# Residue replacements in a minibinder against a Solobacterium IrrE-like protein

The target was an IrrE N-terminal-like domain-containing protein from Solobacterium, possibly represented here by a single domain. Its modelled site combined strands, adjoining loops and several helices. The binder, a 93-residue minibinder, met it mainly through its N-terminal loop, helix 1, the following loop and helix 4.

Target sequence: MEMFQYKKYFDEYCEENKLSLSLSYTMPCGYETAYGTFDLNLQTIFINKNLLKDKEEFEQAFYLFHELRHAVQYINPQSFNDIINESLSYIIMYDGTCYKQVGDKYYKYKINGDEEFLKNLYVSQPYEMDANEYAYKKVSELMGFSKELEQLYHSWIPKRRISNETYRLIYKEIDKGINE

Starting binder sequence: MVEELTLEELALDFLEYLVESGSKKPFYFEGLPKYDEEFEEAYEEAKKDPKKAAKMMLKILEKMTPDERKYVVSYILQFKRNHSRNVYRRRLQ

This is the structural model for those sequences.
Amino acid sequence: MEMFQYKKYFDEYCEENKLSLSLSYTMPCGYETAYGTFDLNLQTIFINKNLLKDKEEFEQAFYLFHELRHAVQYINPQSFNDIINESLSYIIMYDGTCYKQVGDKYYKYKINGDEEFLKNLYVSQPYEMDANEYAYKKVSELMGFSKELEQLYHSWIPKRRISNETYRLIYKEIDKGINE
Amino acid sequence: MVEELTLEELALDFLEYLVESGSKKPFYFEGLPKYDEEFEEAYEEAKKDPKKAAKMMLKILEKMTPDERKYVVSYILQFKRNHSRNVYRRRLQ
């Protein structure tokens, strides 16, 4: 029995936005606990239907549109402001570990802070905020507003947002270290 | 301080995170099936000796075309980004 029609919404979205993407329910190795991911090289959205099967339709839609937004961020960067595009060049992990690739070289950096700061730092990243905000807006348009949808969205945004200017300073510090 | 990583060090970081994920699936890069057996061997070794596994993975990467290697490196970096989201999702629950 089909609970949420991923294929329907995926196909409609891709047609409207002229995207050549694939949809797969077979998660790549290491992603068994992820709700979804996007692979730019395969141009494929992966959705963990088994993990999501007991979630409400609005929640399943939220995760689908979150990943679709990431796909658009990579495919159509001219549609996004500078800080969102810049943020895609820096990987900032849950523990403050950062990575950046420049050409064929790879760089690692550590941002120090307490757990609350690092948690807010991860979820405040401009590209991640954009994807969560978009998903909330898109699901609201398709399925209506609800308190439950709002609560889902608020669970994915920071309690104390770290500003875009702070990210610019972080990026500048990382780049300075790379350039010595 | 910013640290430049060798390809071997990047592979080690990846294999350690992949083992930490607890995946029961054989390891494959979805877009590179011709290397599946070699990556599977490296992943199984990573469960026992991550440093040896990183050397195994480095040898595979060195045989790849530049485009294939770019794909694997991109996958490794995006895996770190995406794994963090799963950790925070679970802790936010």

All structures and outcomes described here came from computational prediction, not from measurements of affinity. Each design was made from and compared with the best so far, called the parent sequence, and its replacements were carried forward only where stated.

(1) R81M+S84Y altered binder helix 4. R81 had hydrogen-bonded to target Y74, Y127 and the backbone of L88 and Y90, while S84 had touched target M93 and Y122 and bonded to the Y94 backbone. The design ranked far worse. M81 still lay against target I91 and Y127, and Y84 against M93, Y94 and Y122, but both side chains lacked the former hydrogen bonds. That loss, or the bulk at position 84, may have been responsible.

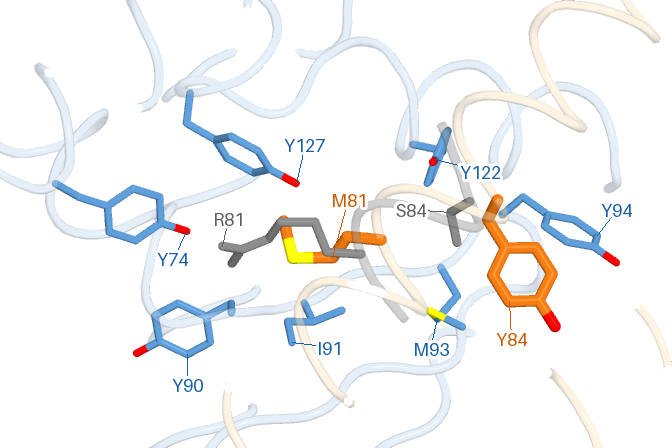
R81M+S84Y near target Y74, M93, Y94 and Y127, with old side chains gray, new ones orange and target residues blue. The close-ups each come from a single predicted structure, whose polar contacts are dashed; a bond that most other predictions lack is treated as absent in the text.

(2) E30F+R89M replaced a loop glutamate resting on target L42 and a helix 4 arginine that contacted target Y35, W156 and the T33 backbone. The predicted effect was negative. F30 found no stable partner, and M89 retained only target W156. Lost contacts at either position could explain the result.

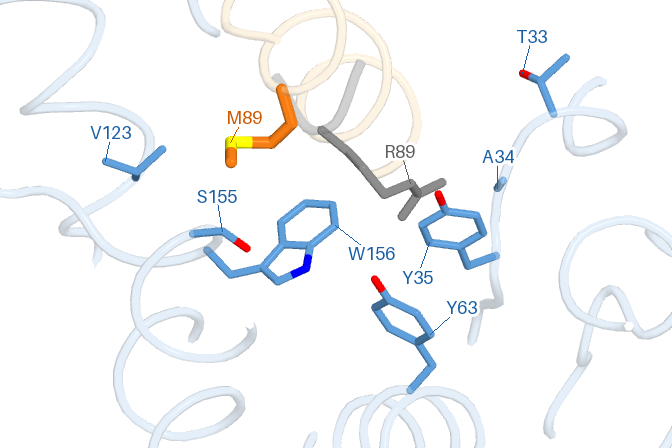
R89M near target T33, Y35 and W156.

(3) Y88I+R89D changed the same arginine and its neighbor, which had lain against target K119 and Y122. The ranking was essentially unchanged. I88 shifted to target Y94 and D89 kept only W156, while binder E20 and S23 gained hydrogen bonds. The original contacts therefore appeared dispensable, or were offset by these gains.

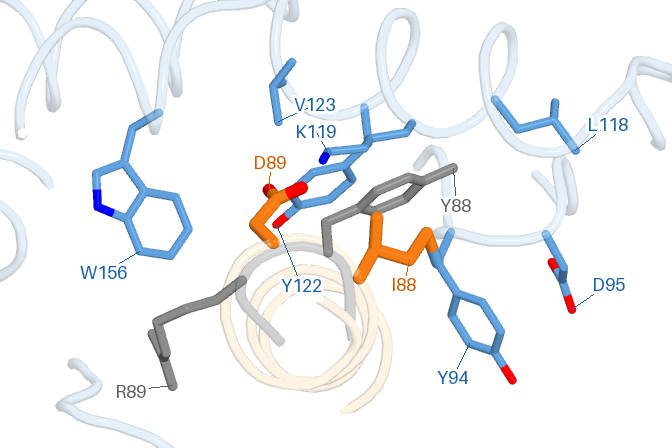
Y88I+R89D near target Y94, K119, Y122 and W156.

(4) In E20T+K80G, the helix 1 glutamate had only grazed target Y94, whereas the helix 4 lysine had packed against target M93 and Y99. The pair was predicted to impair binding. T20 remained peripheral, and G80 made only marginal contact with target I91 and M93. Glycine removes side-chain packing and tends to destabilize helices, making it the likelier cause.

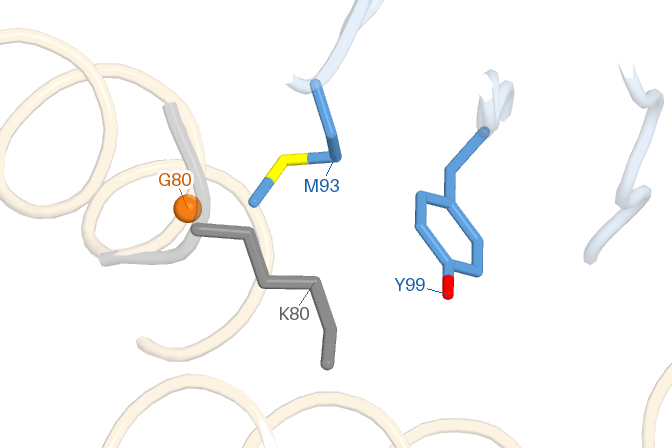
K80G beside target M93 and Y99.

(5) L5V+Y75A involved an N-terminal leucine that touched target Y99, Y106 and K108, and a helix 4 tyrosine that skimmed target P28, C29, Y31 and D39. This design ranked worse. V5 preserved the backbone hydrogen bond to target Y106 but exchanged Y99 for Y107, and A75 had no persistent target contact. The smaller side chains may have loosened packing at the interface or within the binder.

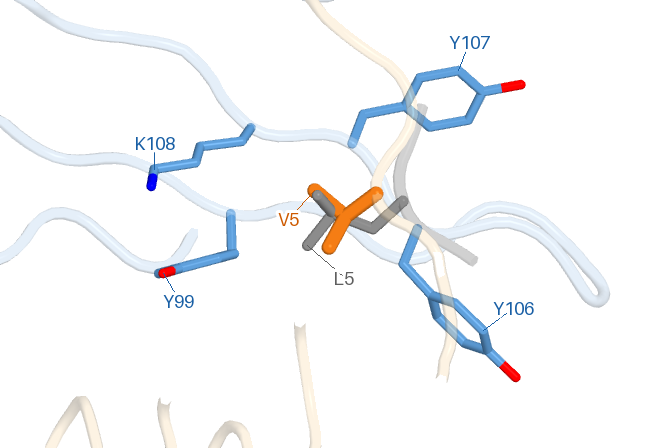
L5V among target Y99, Y106, Y107 and K108.

(6) E3D+R90K conserved both charges. E3, in the N-terminal loop, had paired backbone to backbone with target K108, and R90, in helix 4, had touched target T33. The predicted effect was neutral. D3 maintained the pairing, which needs no particular side chain, and K90 added a hydrogen bond to target T33. Both probably served much as the originals had.

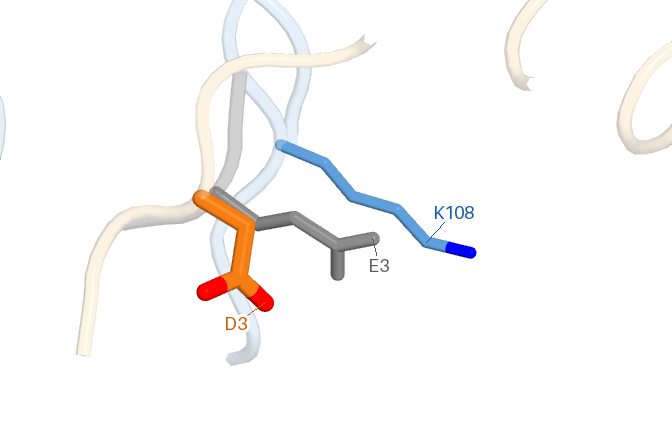
E3D beside target K108.

(7) V2E+Q78V replaced an N-terminal valine nestled among target Y107, Y109, I174, G177 and I178, and a helix 4 glutamine hydrogen-bonded to target Y74. It was predicted to diminish binding sharply. E2 retained only target G177 and I178, V78 lost the hydrogen bond, and the salt bridge from binder D13 to target K108 disappeared. Placing a charge on a hydrophobic patch was plausibly costly, although Q78V may also have contributed.

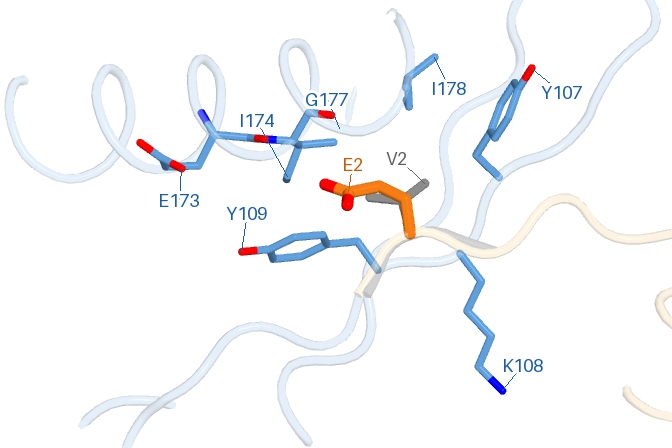
V2E near target Y107, Y109, I174 and I178.

(8) F27Y+R85P altered a loop residue touching target C29 and a helix 4 arginine. The latter had formed salt bridges with target E67 and E128 and contacted G36, H66 and Y122. The design ranked worse than the parent sequence. Y27 only brushed target C29, and P85 lost the arginine's contacts, scarcely reaching target W156. Proline lacks a backbone amide hydrogen and may also have distorted the helix.

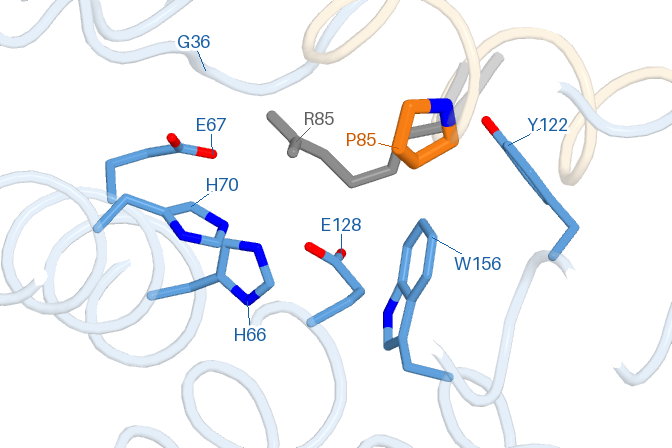
R85P near target H66, E67, Y122, E128 and W156.

(9) E3I+L92F changed both ends of the binder. E3 had paired with the backbone of target K108, and L92, late in helix 4, had made glancing contact with target S155 and W156. The design was predicted to improve binding and became the parent sequence. I3 kept the pairing, while F92 settled against target E115 and K119. Packing of the ring on their aliphatic portions was a plausible reason, though neither replacement was tested alone.

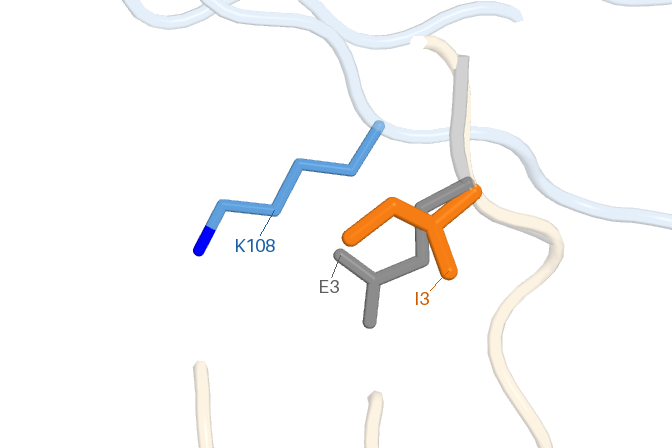
E3I beside target K108.

(10) R81K+N82D altered adjacent helix 4 residues. R81 had hydrogen-bonded to target Y74 and the L88 and Y90 backbone, and N82 to target Y31 and T37. The design ranked about level with the parent sequence. K81 kept the bond to target Y74 and contact with I91, and D82 kept both its bonds. Preserving part of this polar network was apparently enough.

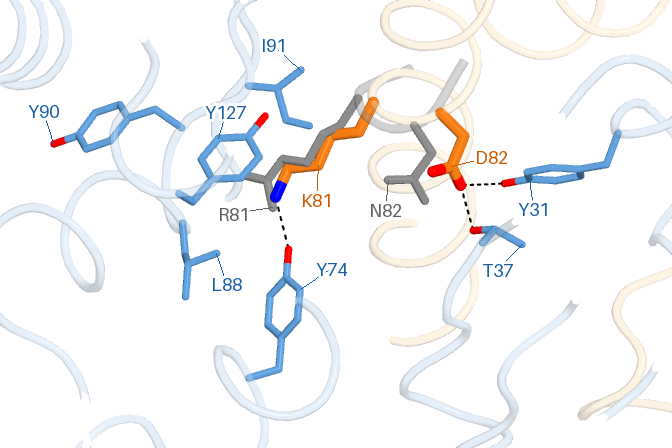
R81K+N82D near target Y31, T37, Y74 and I91.

(11) E30F+R89V replaced the loop residue beside target L42 and the helix 4 arginine that engaged target T33, Y35 and W156. The pair was predicted to diminish binding. F30 now touched target M27, P28, L42 and F46, while V89 kept only W156. Because design 3 had tolerated a similar loss at position 89, E30F was the likelier liability here and in design 2, although its contacts did not show why.

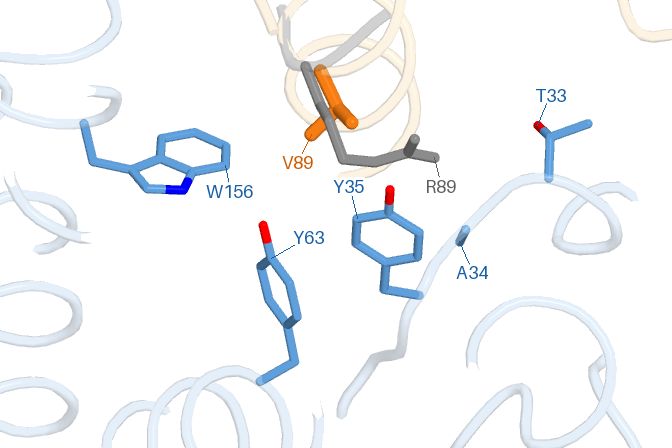
R89V near target T33, Y35 and W156.

(12) S84L+R85N lay within helix 4. S84 had touched target M93, Y94 and Y122 and bonded to the Y94 backbone, while R85 had engaged target H66, Y122, E128, N132 and W156. The predicted effect was strongly negative. L84 retained only target M93, and N85 only Y122. As in design 1, a larger residue at position 84 had lost the bond to the target backbone, suggesting a preference for serine, though the arginine's lost contacts could also have mattered.

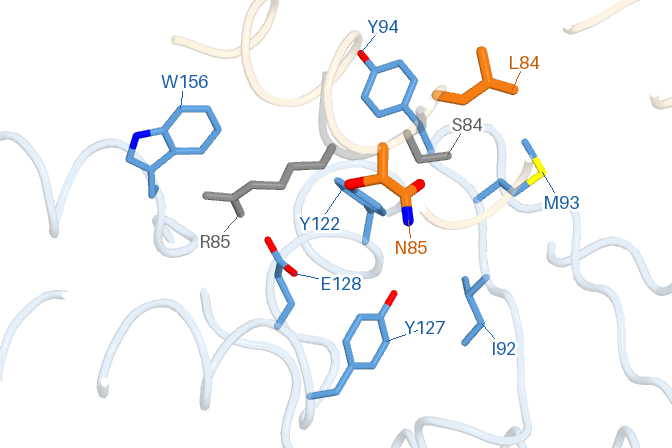
S84L+R85N near target M93, Y94, Y122 and E128.

(13) In L77F+K80I, also in helix 4, the leucine had rested on target I91, Y99 and Q101. The lysine had touched target M93 and Y99, hydrogen-bonding to the latter. The design ranked better, and both replacements entered the parent sequence. F77 additionally reached target Y106, I80 stayed against M93 and Y99, and binder Y17 gained a hydrogen bond to target Y99. Fuller hydrophobic coverage of these strands probably helped, though the separate contributions were unknown.

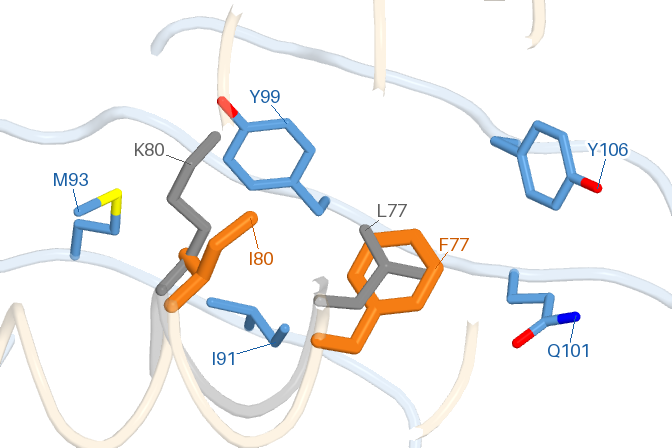
L77F+K80I against target I91, M93, Y99, Q101 and Y106.

(14) R81K+R85E replaced two helix 4 arginines. R81 had bonded to target Y74, L88, Y90 and Y127, and R85 to H66 and Y122, with a salt bridge to E128. Predicted binding was little changed. K81 retained bonds to target Y74 and L88. E85 kept those to target H66 and Y122 but sat near the like-charged E67 and E128. The salt bridge thus seemed inessential, and the contacts did not explain why the repulsion was tolerated.

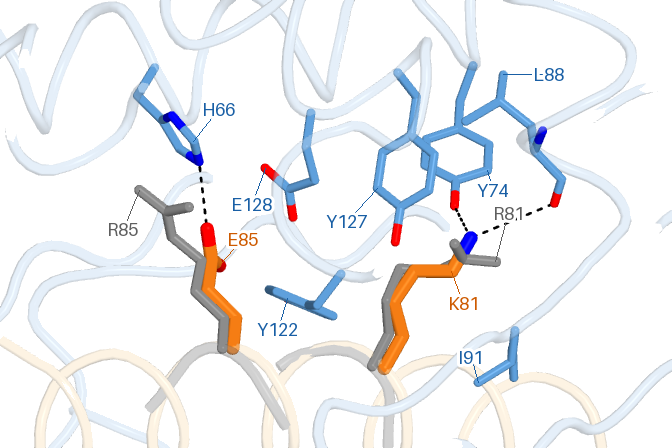
R81K+R85E near target H66, Y74, L88, Y122 and E128.

(15) S74A+F92M changed a helix 4 serine hydrogen-bonded to target N41 and the phenylalanine lying against target Y94, E115 and K119. The ranking hardly moved. A74 had little contact with target N41, while M92 kept Y94 and K119 and added a backbone hydrogen bond to the latter. The serine's bond was probably minor, and methionine seemed an adequate substitute for the ring.

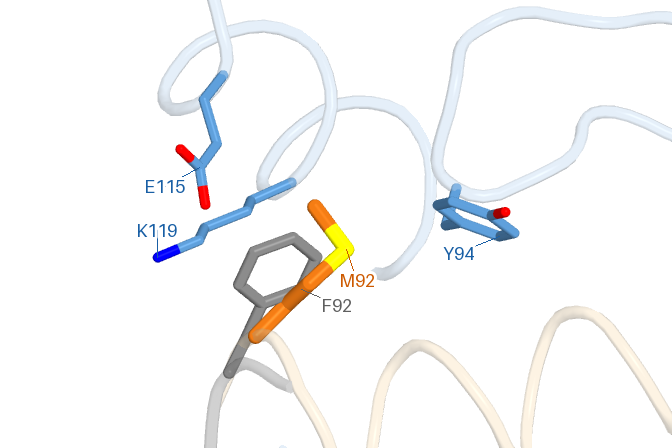
F92M beside target Y94, E115 and K119.

The best overall was design 13, carrying E3I+L77F+K80I+L92F. It ranked far better than the starting binder, and its interface was predicted with confidence.

Final binder sequence: MVIELTLEELALDFLEYLVESGSKKPFYFEGLPKYDEEFEEAYEEAKKDPKKAAKMMLKILEKMTPDERKYVVSYIFQFIRNHSRNVYRRRFQ

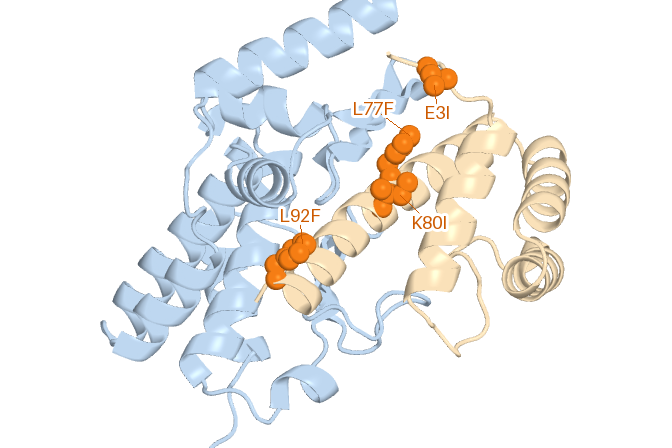
The final complex, with the target pale blue, the binder pale orange and side chains differing from the start shown as orange spheres.

Because replacements came in pairs, preferences at single positions remained inferences. The predictions favored a helix 4 with substantial hydrophobic side chains: F77 and I80 over the target strands around I91, M93, Y99 and Y106, and phenylalanine or methionine at position 92 beside target K119. At the binder's N terminus, they favored valine at position 2 on the hydrophobic patch, leucine at 5, and backbone pairing with target Y106 and K108.

In the polar center, the predictions favored serine at binder position 84, a long hydrogen-bond donor such as arginine or lysine at 81, and retention of Q78. At position 85, arginine and glutamate both reached target H66 and were accommodated. Binder positions 3, 74, 82, 88, 89 and 90 allowed some variation. The changes to avoid, as judged by the poorer-ranking designs, were bulk at 84, methionine at 81, a negative charge at 2, glycine at 80, proline or asparagine at 85, and phenylalanine at 30.